An isoleucine on a strand of the target, a bacterial acetyltransferase of the GNAT family, lies at the heart of this site. The starting nanobody gathers its CDR loops around that hydrophobic side chain and pairs arginines with acidic target residues nearby. All structures and binding effects described here are inferred by computation, and none is measured.

Target sequence: MIQQNENGFSYLKGADILGEITFVPLASEQQIIADHTYVSPAARGQGIAKQLLDALAAYARENQVKIVPQCSYVQSMFDRHAEKYRDVIAGN

Starting nanobody: QVQLQESGGGLVQAGGSLRLSCAASGSIDSIRVTGWYRQAPGKEREFVAAIFSNGIIKYADSVKGRFTISRDNAKNTVYLQMNSLKPEDTAVYYCAVQVYDGGFKRYWGQGTQVTVSS

Predicted complex (target, then binder):
Amino acid sequence: MIQQNENGFSYLKGADILGEITFVPLASEQQIIADHTYVSPAARGQGIAKQLLDALAAYARENQVKIVPQCSYVQSMFDRHAEKYRDVIAGN
Amino acid sequence: QVQLQESGGGLVQAGGSLRLSCAASGSIDSIRVTGWYRQAPGKEREFVAAIFSNGIIKYADSVKGRFTISRDNAKNTVYLQMNSLKPEDTAVYYCAVQVYDGGFKRYWGQGTQVTVSS
């Protein structure tokens, strides 16, 4: 399950974290920088990174901020699925 | 690298209380979860309680309502307050952390004995 942190989200299974996504707020710019996405190798292929990004996108929509894709996973997902994330991509 | 030092174990009568401490040192900013686990003789190590860096807390069903996990960030110490102890709680209690350091890693303490006499 996904839990919100101060500046990110974690994917939990029991007492373990299997993946996380983090951001750096740029409050004066109405932006957040998605700077880190990680999923444990043993948990890969289960869509965890996509769930974390979708949680971050929902957060961005709720808080009326845009996402600057600094980490390579978020860059790739924004390139491949621009239609899904268009409303939260910074500089569109 | 994270080093863990448990303390607070001992012998206590059933119905009594103990407070365990887990002091962390080293690369403590990387800690994502601190948890308590226990292992009784002849049994598998089992989860007891965990506190996440975001403040979320989880307990095993067998200890809910009796045990309380808490954190003192100034001392980098996590506590397990154990109330209403039962002989079934007798075990070695281990502190463990999950850290992020280019990947997720887990570090364990050496353990502290808790013995609950009837």

Numbering runs sequentially along each chain. Every swap is in the binder and is made on the baseline, the best design so far, which changes only when a variant outranks it.

## Step 1: K58 and G103

With K58->A and G103->K, the design ranks far lower. K58 in CDR2 hydrogen-bonds to the backbone of target G14, which alanine's side chain cannot do, while G103 in CDR3 only grazes target Y38. The variant cannot be placed reliably, and neither swap can be singled out.

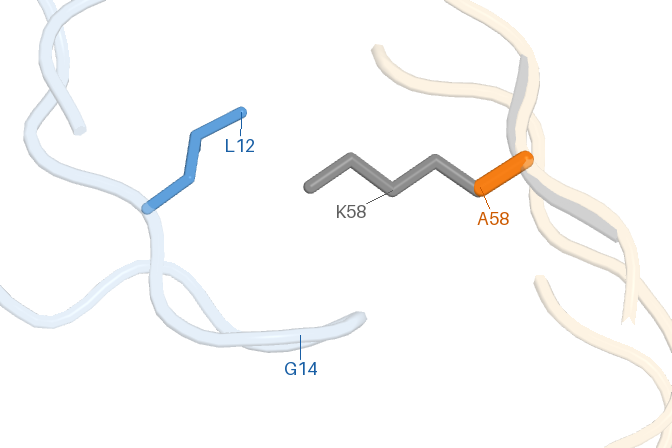
K58->A overlaid on the earlier pose near target L12 and G14, with the old side chain gray, the new orange and target residues blue. These views use one predicted model apiece and draw its polar contacts as dashes; some don't hold up in repeat predictions, and the text doesn't count them.

## Step 2: N54

N54->S is predicted to bind more tightly and becomes the baseline. This CDR2 asparagine hydrogen-bonds to target N5 and the backbone of target Q4. Serine gives up those bonds and simply rests against N5, so the contacts do not explain the gain.

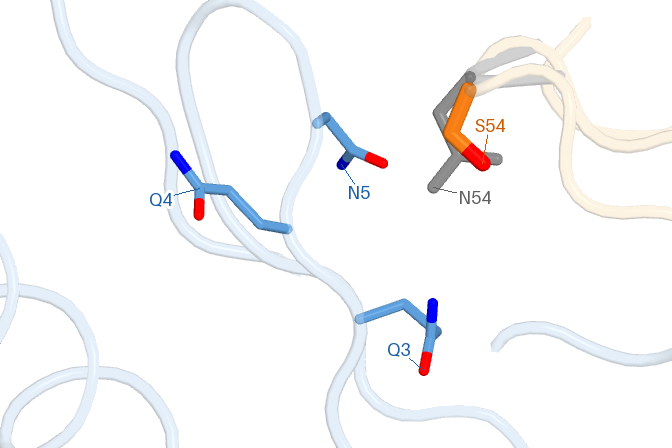
N54->S beside target Q3, Q4 and N5.

## Step 3: Y100

Predicted affinity falls sharply with Y100->W. Both rings lie against target H36 and Y38 from CDR3. Tryptophan is bulkier and lacks the hydroxyl, but its unchanged partners offer no clear cause.

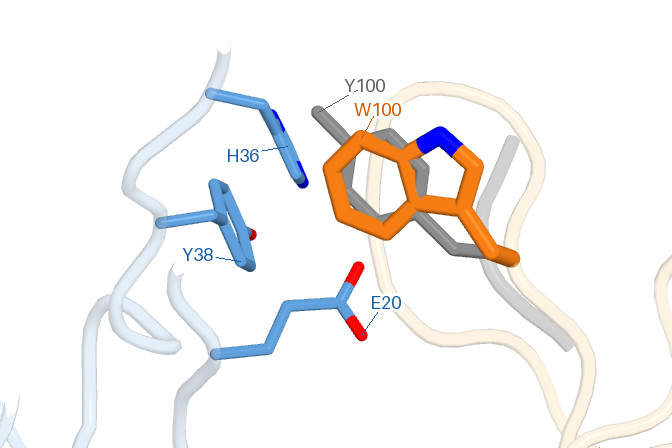
Y100->W with target E20, H36 and Y38.

## Step 4: CDR2 and CDR3

Together, F52->Q, I56->V, F104->Y and R106->F are far inferior by the score. In the baseline, F52 and F104 cover target I17, I56 meets target Q3, and R106 forms a salt bridge with target D16. Losing a hydrophobic ring and a charge may matter, but no dependable pose emerges to show it.

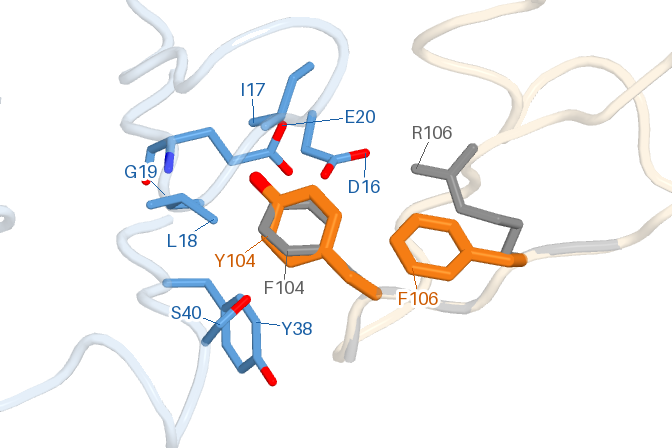
F104->Y and R106->F overlaid on the earlier pose, with target D16 to E20, Y38 and S40.

## Step 5: K58

K58->N ranks far lower. Asparagine keeps the hydrogen bond to the target's G14 backbone, but the surroundings shift. Binder V33 moves from target I17 to A15, binder Y37 and F47 gain target A15 and G14 respectively, and binder F104 loses target L18. The shorter side chain may reseat the binder in a way that suits this baseline poorly.

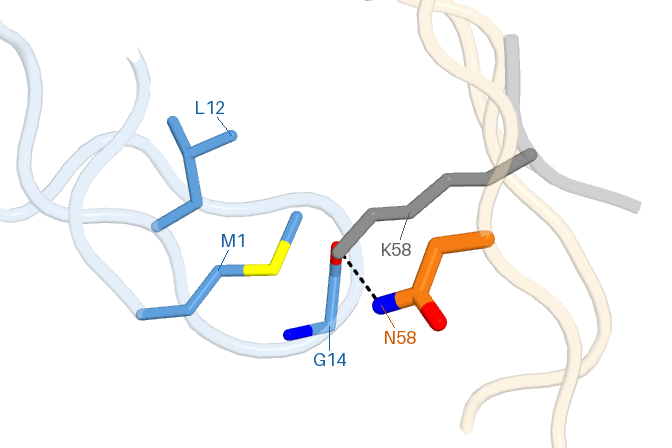
K58->N near target M1, L12 and G14.

## Step 6: V33

V33->T is predicted to bind more weakly. This CDR1 position still touches target I17, and binder R32 adds packing against target E20. Threonine replaces a methyl with a hydroxyl, probably a poorer neighbor for isoleucine's hydrocarbon.

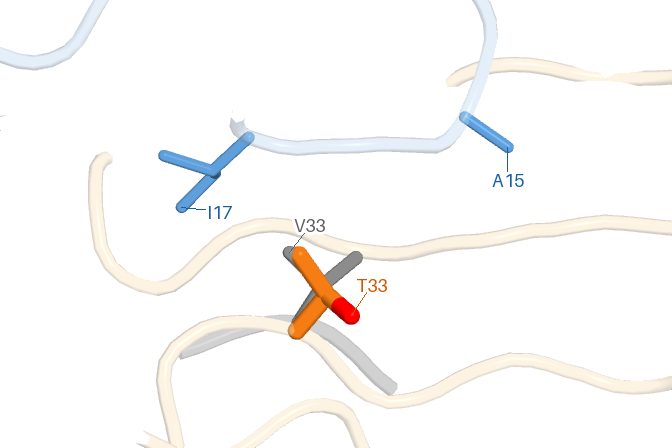
V33->T beside target A15 and I17.

## Step 7: The CDR3 loop

The set Y100->V, G102->L, G103->F and F104->K ranks far lower. It removes the ring against target H36 and Y38 and the ring spanning target I17 to E20, and adds bulk where glycines skim Y38. Either lost packing or crowding could be responsible, as the variant's placement is uncertain.

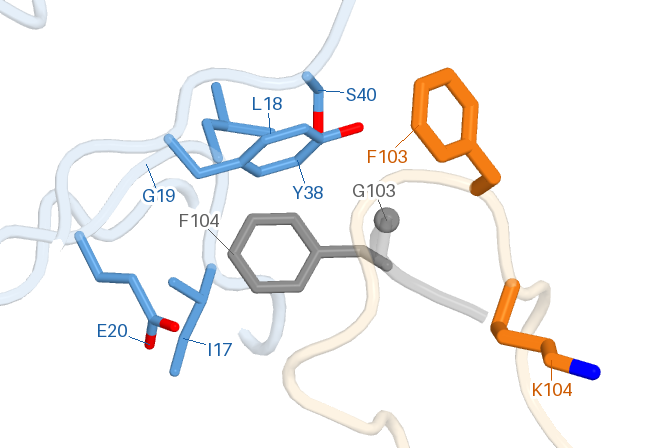
F104->K and G103->F overlaid on the earlier pose, with target I17 to E20, Y38 and S40.

## Step 8: I56

I56->F leaves predicted affinity about level and is not kept. The larger CDR2 side chain retains target Q3 and reaches target L12, while binder K58 loses its bond to the target's G14 backbone. The gain and loss may cancel.

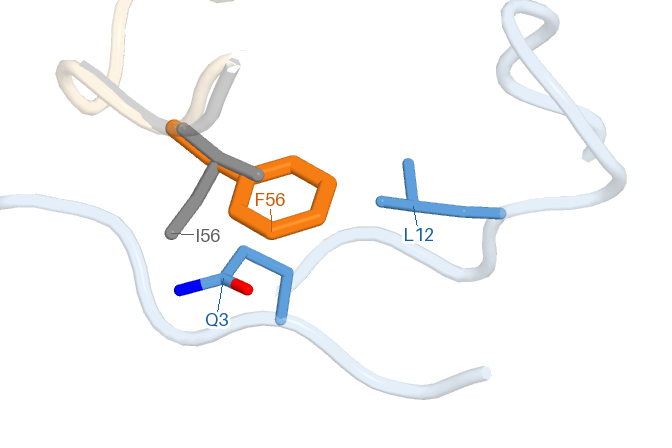
I56->F with target Q3 and L12.

## Step 9: F52 and CDR3

Combining F52->L, Q98->E, Y100->K and F104->W makes predicted affinity fall steeply. The original residues contact target I17 or, for Y100, target H36 and Y38. The swaps bring charges to these surfaces, a plausible cost, although the model gives no trustworthy arrangement.

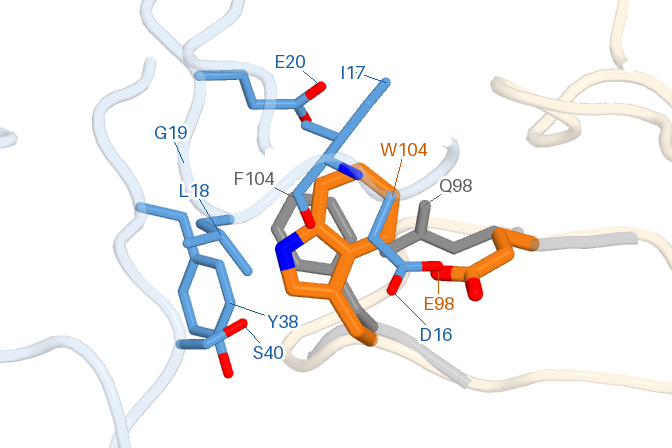
F104->W and Q98->E overlaid on the earlier pose, with target D16 to E20, Y38 and S40.

## Step 10: Q98

By the score, Q98->R is far inferior. This CDR3 glutamine both lies against target I17 and hydrogen-bonds to its backbone. With arginine, no reliable pose is found, suggesting that a longer, charged side chain cannot reproduce the amide's fit.

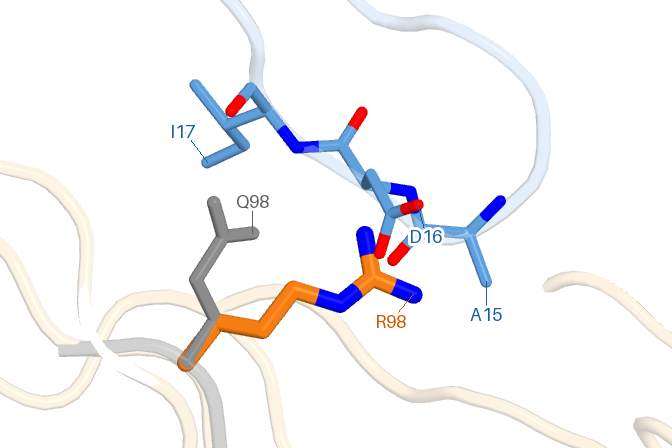
Q98->R overlaid on the earlier pose, near target A15, D16 and I17.

## Step 11: I56

I56->V ranks about the same, so the baseline stands. Valine meets target Q3 just as isoleucine does, and the extra carbon seems to contribute little.

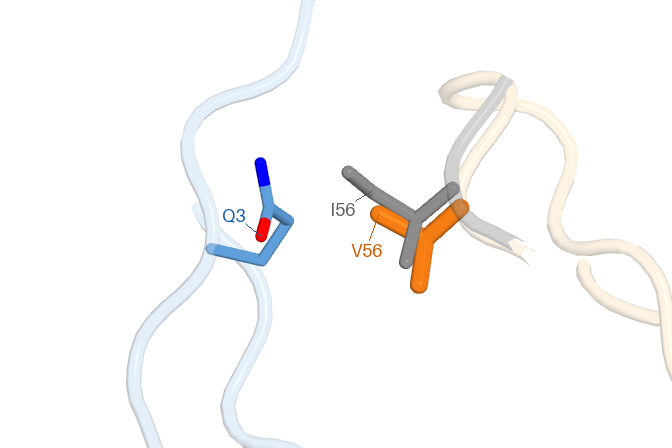
I56->V beside target Q3.

## Step 12: CDR2 and Y100

With S53->D, I56->F, K58->N and Y100->W, predicted affinity rises, and all four enter the baseline. Position 53 has no lasting target contact before or after. F56 extends from target Q3 to M1 and L12, N58 keeps the bond to target G14, and W100 stays against target H36 and Y38. Binder V33 and Y37 gain target A15 and binder F47 gains target G14, while binder F104 leaves target L18, G19 and E20.

Alone, I56->F is neutral and both K58->N and Y100->W rank far lower, while S53->D is untested by itself. The swaps may depend on one another, and none can take sole credit.

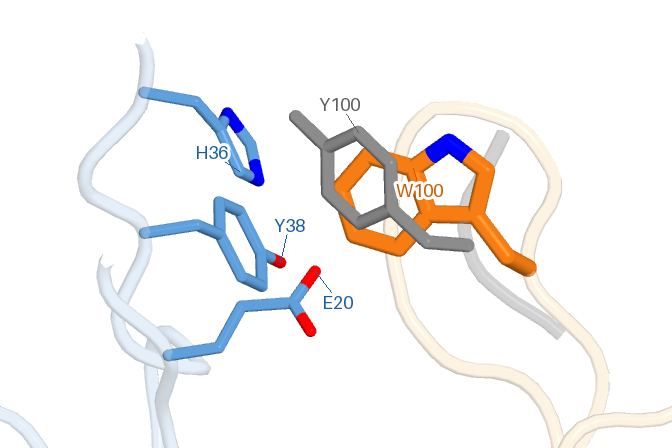
Y100->W with target E20, H36 and Y38.

## Step 13: I57 and R106

The pair I57->L and R106->K is superior by the score and is carried forward. Neither residue at 57 steadily touches the target. Lysine preserves the salt bridge to target D16 but drops the bond that arginine makes in this baseline to the target's A15 backbone. The contacts leave the improvement unexplained.

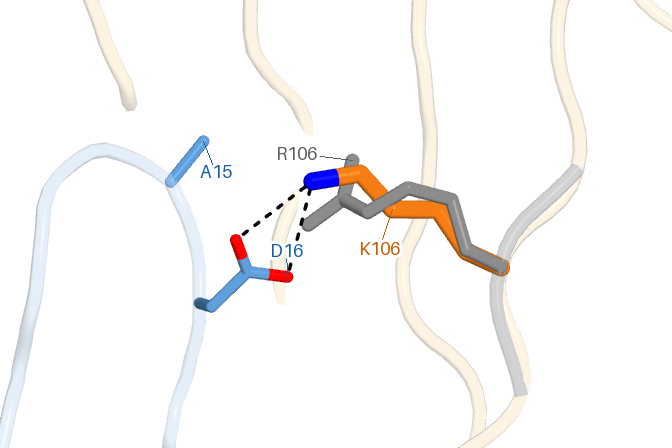
R106->K near target A15 and D16.

## Step 14: F52 and G102

A variant with F52->N and G102->S is predicted to bind much more weakly. F52 covers target L12, A15 and I17, whereas asparagine hydrogen-bonds to target Q3 and N5. Binder F56 also loses target L12, and position 102 loses its faint touch on target Y38. The new bonds probably fail to repay the lost hydrophobic cover, though serine may contribute.

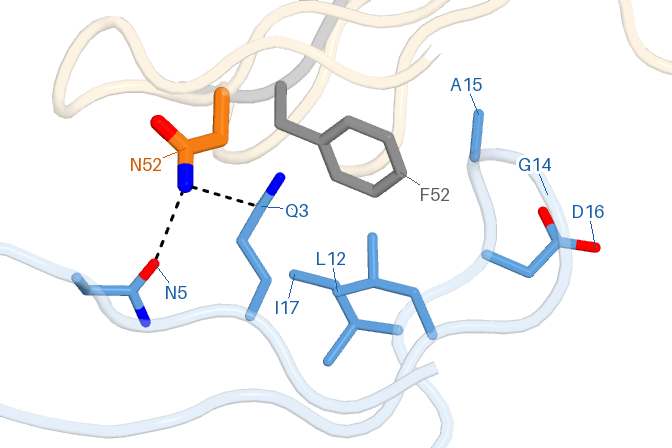
F52->N among target Q3, N5, L12 and G14 to I17.

## Step 15: All three loops

R32->H, S54->R, F56->Y and F104->Y together rank far lower. Histidine loses the salt bridge to target E20 and most contact with target I17. R54 gains a salt bridge to target E6, Y56 keeps its partners, and Y104 adds hydrogen bonds to target E20 and Y38. Binder F52 and Q98 lose packing against target A15 and I17 respectively. Losses at the center appear to outweigh the added polar contacts.

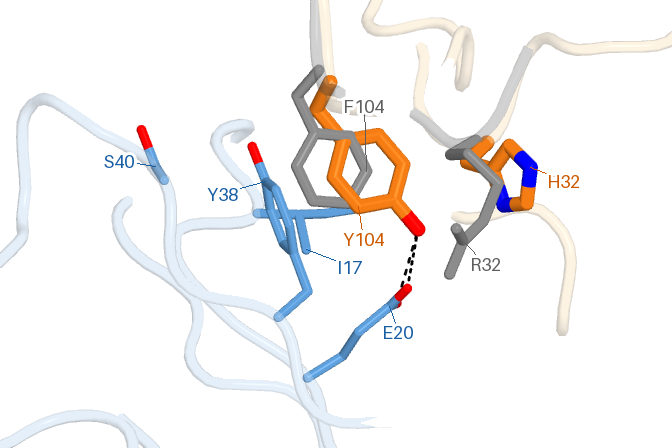
F104->Y and R32->H with target I17, E20, Y38 and S40.

## Step 16: R32

Predicted affinity falls sharply with R32->Y. Tyrosine maintains CDR1's contact with target I17 but cannot form the salt bridge to target E20. Binder F104 now touches E20, apparently a poor substitute for the charge pair.

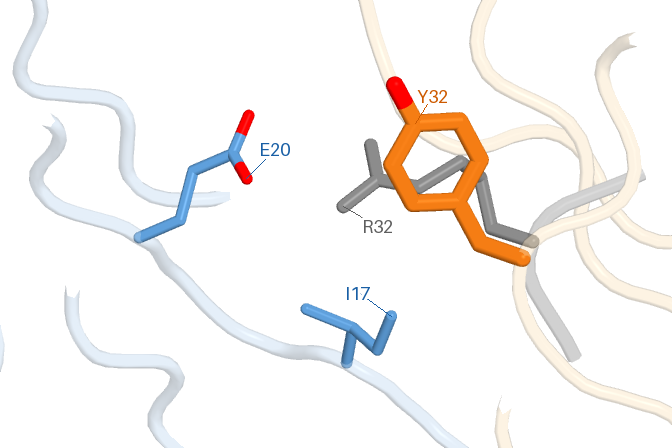
R32->Y beside target I17 and E20.

## Step 17: R32

R32->L ranks lower. Leucine also keeps target I17 and forfeits the salt bridge, while binder F104 regains target L18, G19 and E20. That packing may explain why the cost is smaller than with tyrosine.

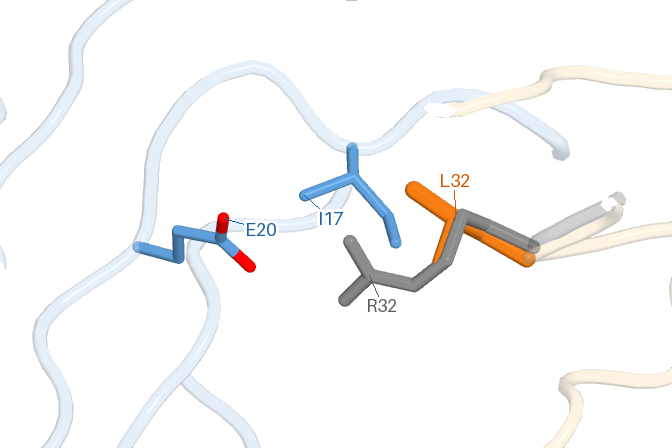
R32->L beside target I17 and E20.

## Step 18: F52

F52->L scores about even and is not adopted. Leucine holds target L12 but loses A15 and I17, while binder N58 and K106 add packing against target L12 and D16 respectively. A smaller hydrophobic residue seems tolerable here.

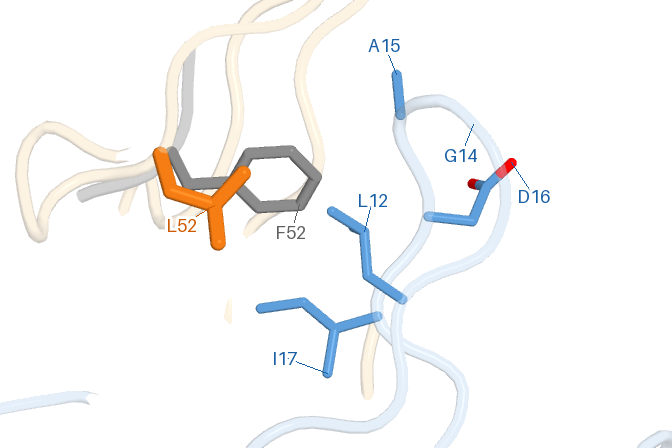
F52->L with target L12 and G14 to I17.

## Step 19: S54

S54->L is predicted to bind more weakly. Leucine presses against target N5, which serine only brushes in this baseline, but binder F52 loses target A15. Bulk at the edge may disturb the central packing.

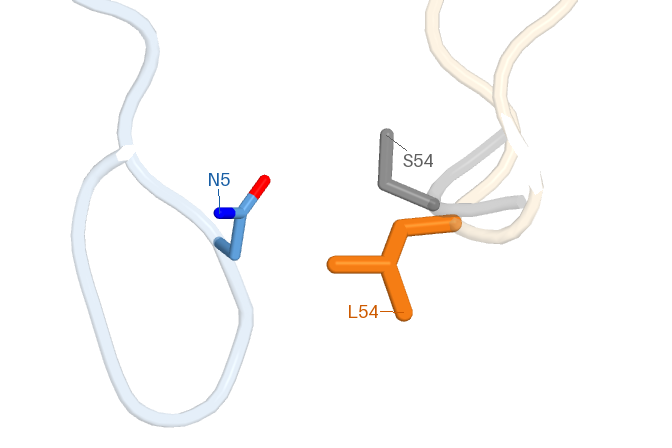
S54->L beside target N5.

## The resulting design

The best design is the baseline from step 13, which ranks far higher than the start and has a confidently predicted interface. It carries S53->D, N54->S, I56->F, I57->L, K58->N, Y100->W and R106->K.

Final sequence: QVQLQESGGGLVQAGGSLRLSCAASGSIDSIRVTGWYRQAPGKEREFVAAIFDSGFLNYADSVKGRFTISRDNAKNTVYLQMNSLKPEDTAVYYCAVQVWDGGFKKYWGQGTQVTVSS

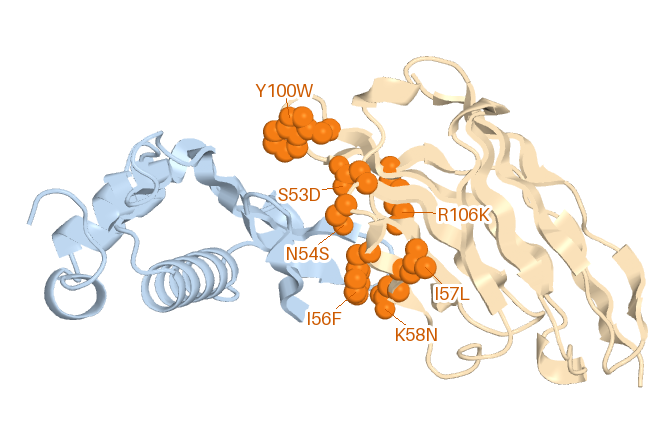
The final complex, with the target pale blue, the binder pale orange and side chains that differ from the start as orange spheres.

## What this target wants

The predictions favor hydrophobic cover over target L12, A15 and I17, supplied by binder V33, F52 and F104, with leucine tolerated at 52. Around this core, they favor binder Q98 bonding to the target's I17 backbone, and positive residues at binder 32 and 106 facing target E20 and D16. An aromatic residue at binder 100 meets target H36 and Y38, and a hydrogen-bond donor at binder 58 meets target G14. The binder's W100 and N58 are favored only in the combination that includes D53 and F56.

The predictions argue against polar replacements at binder 33 and 52, arginine at 98, bulk at 54 and loss of the charge at 32. Extra contacts at the rim do not appear to compensate for a loosened center.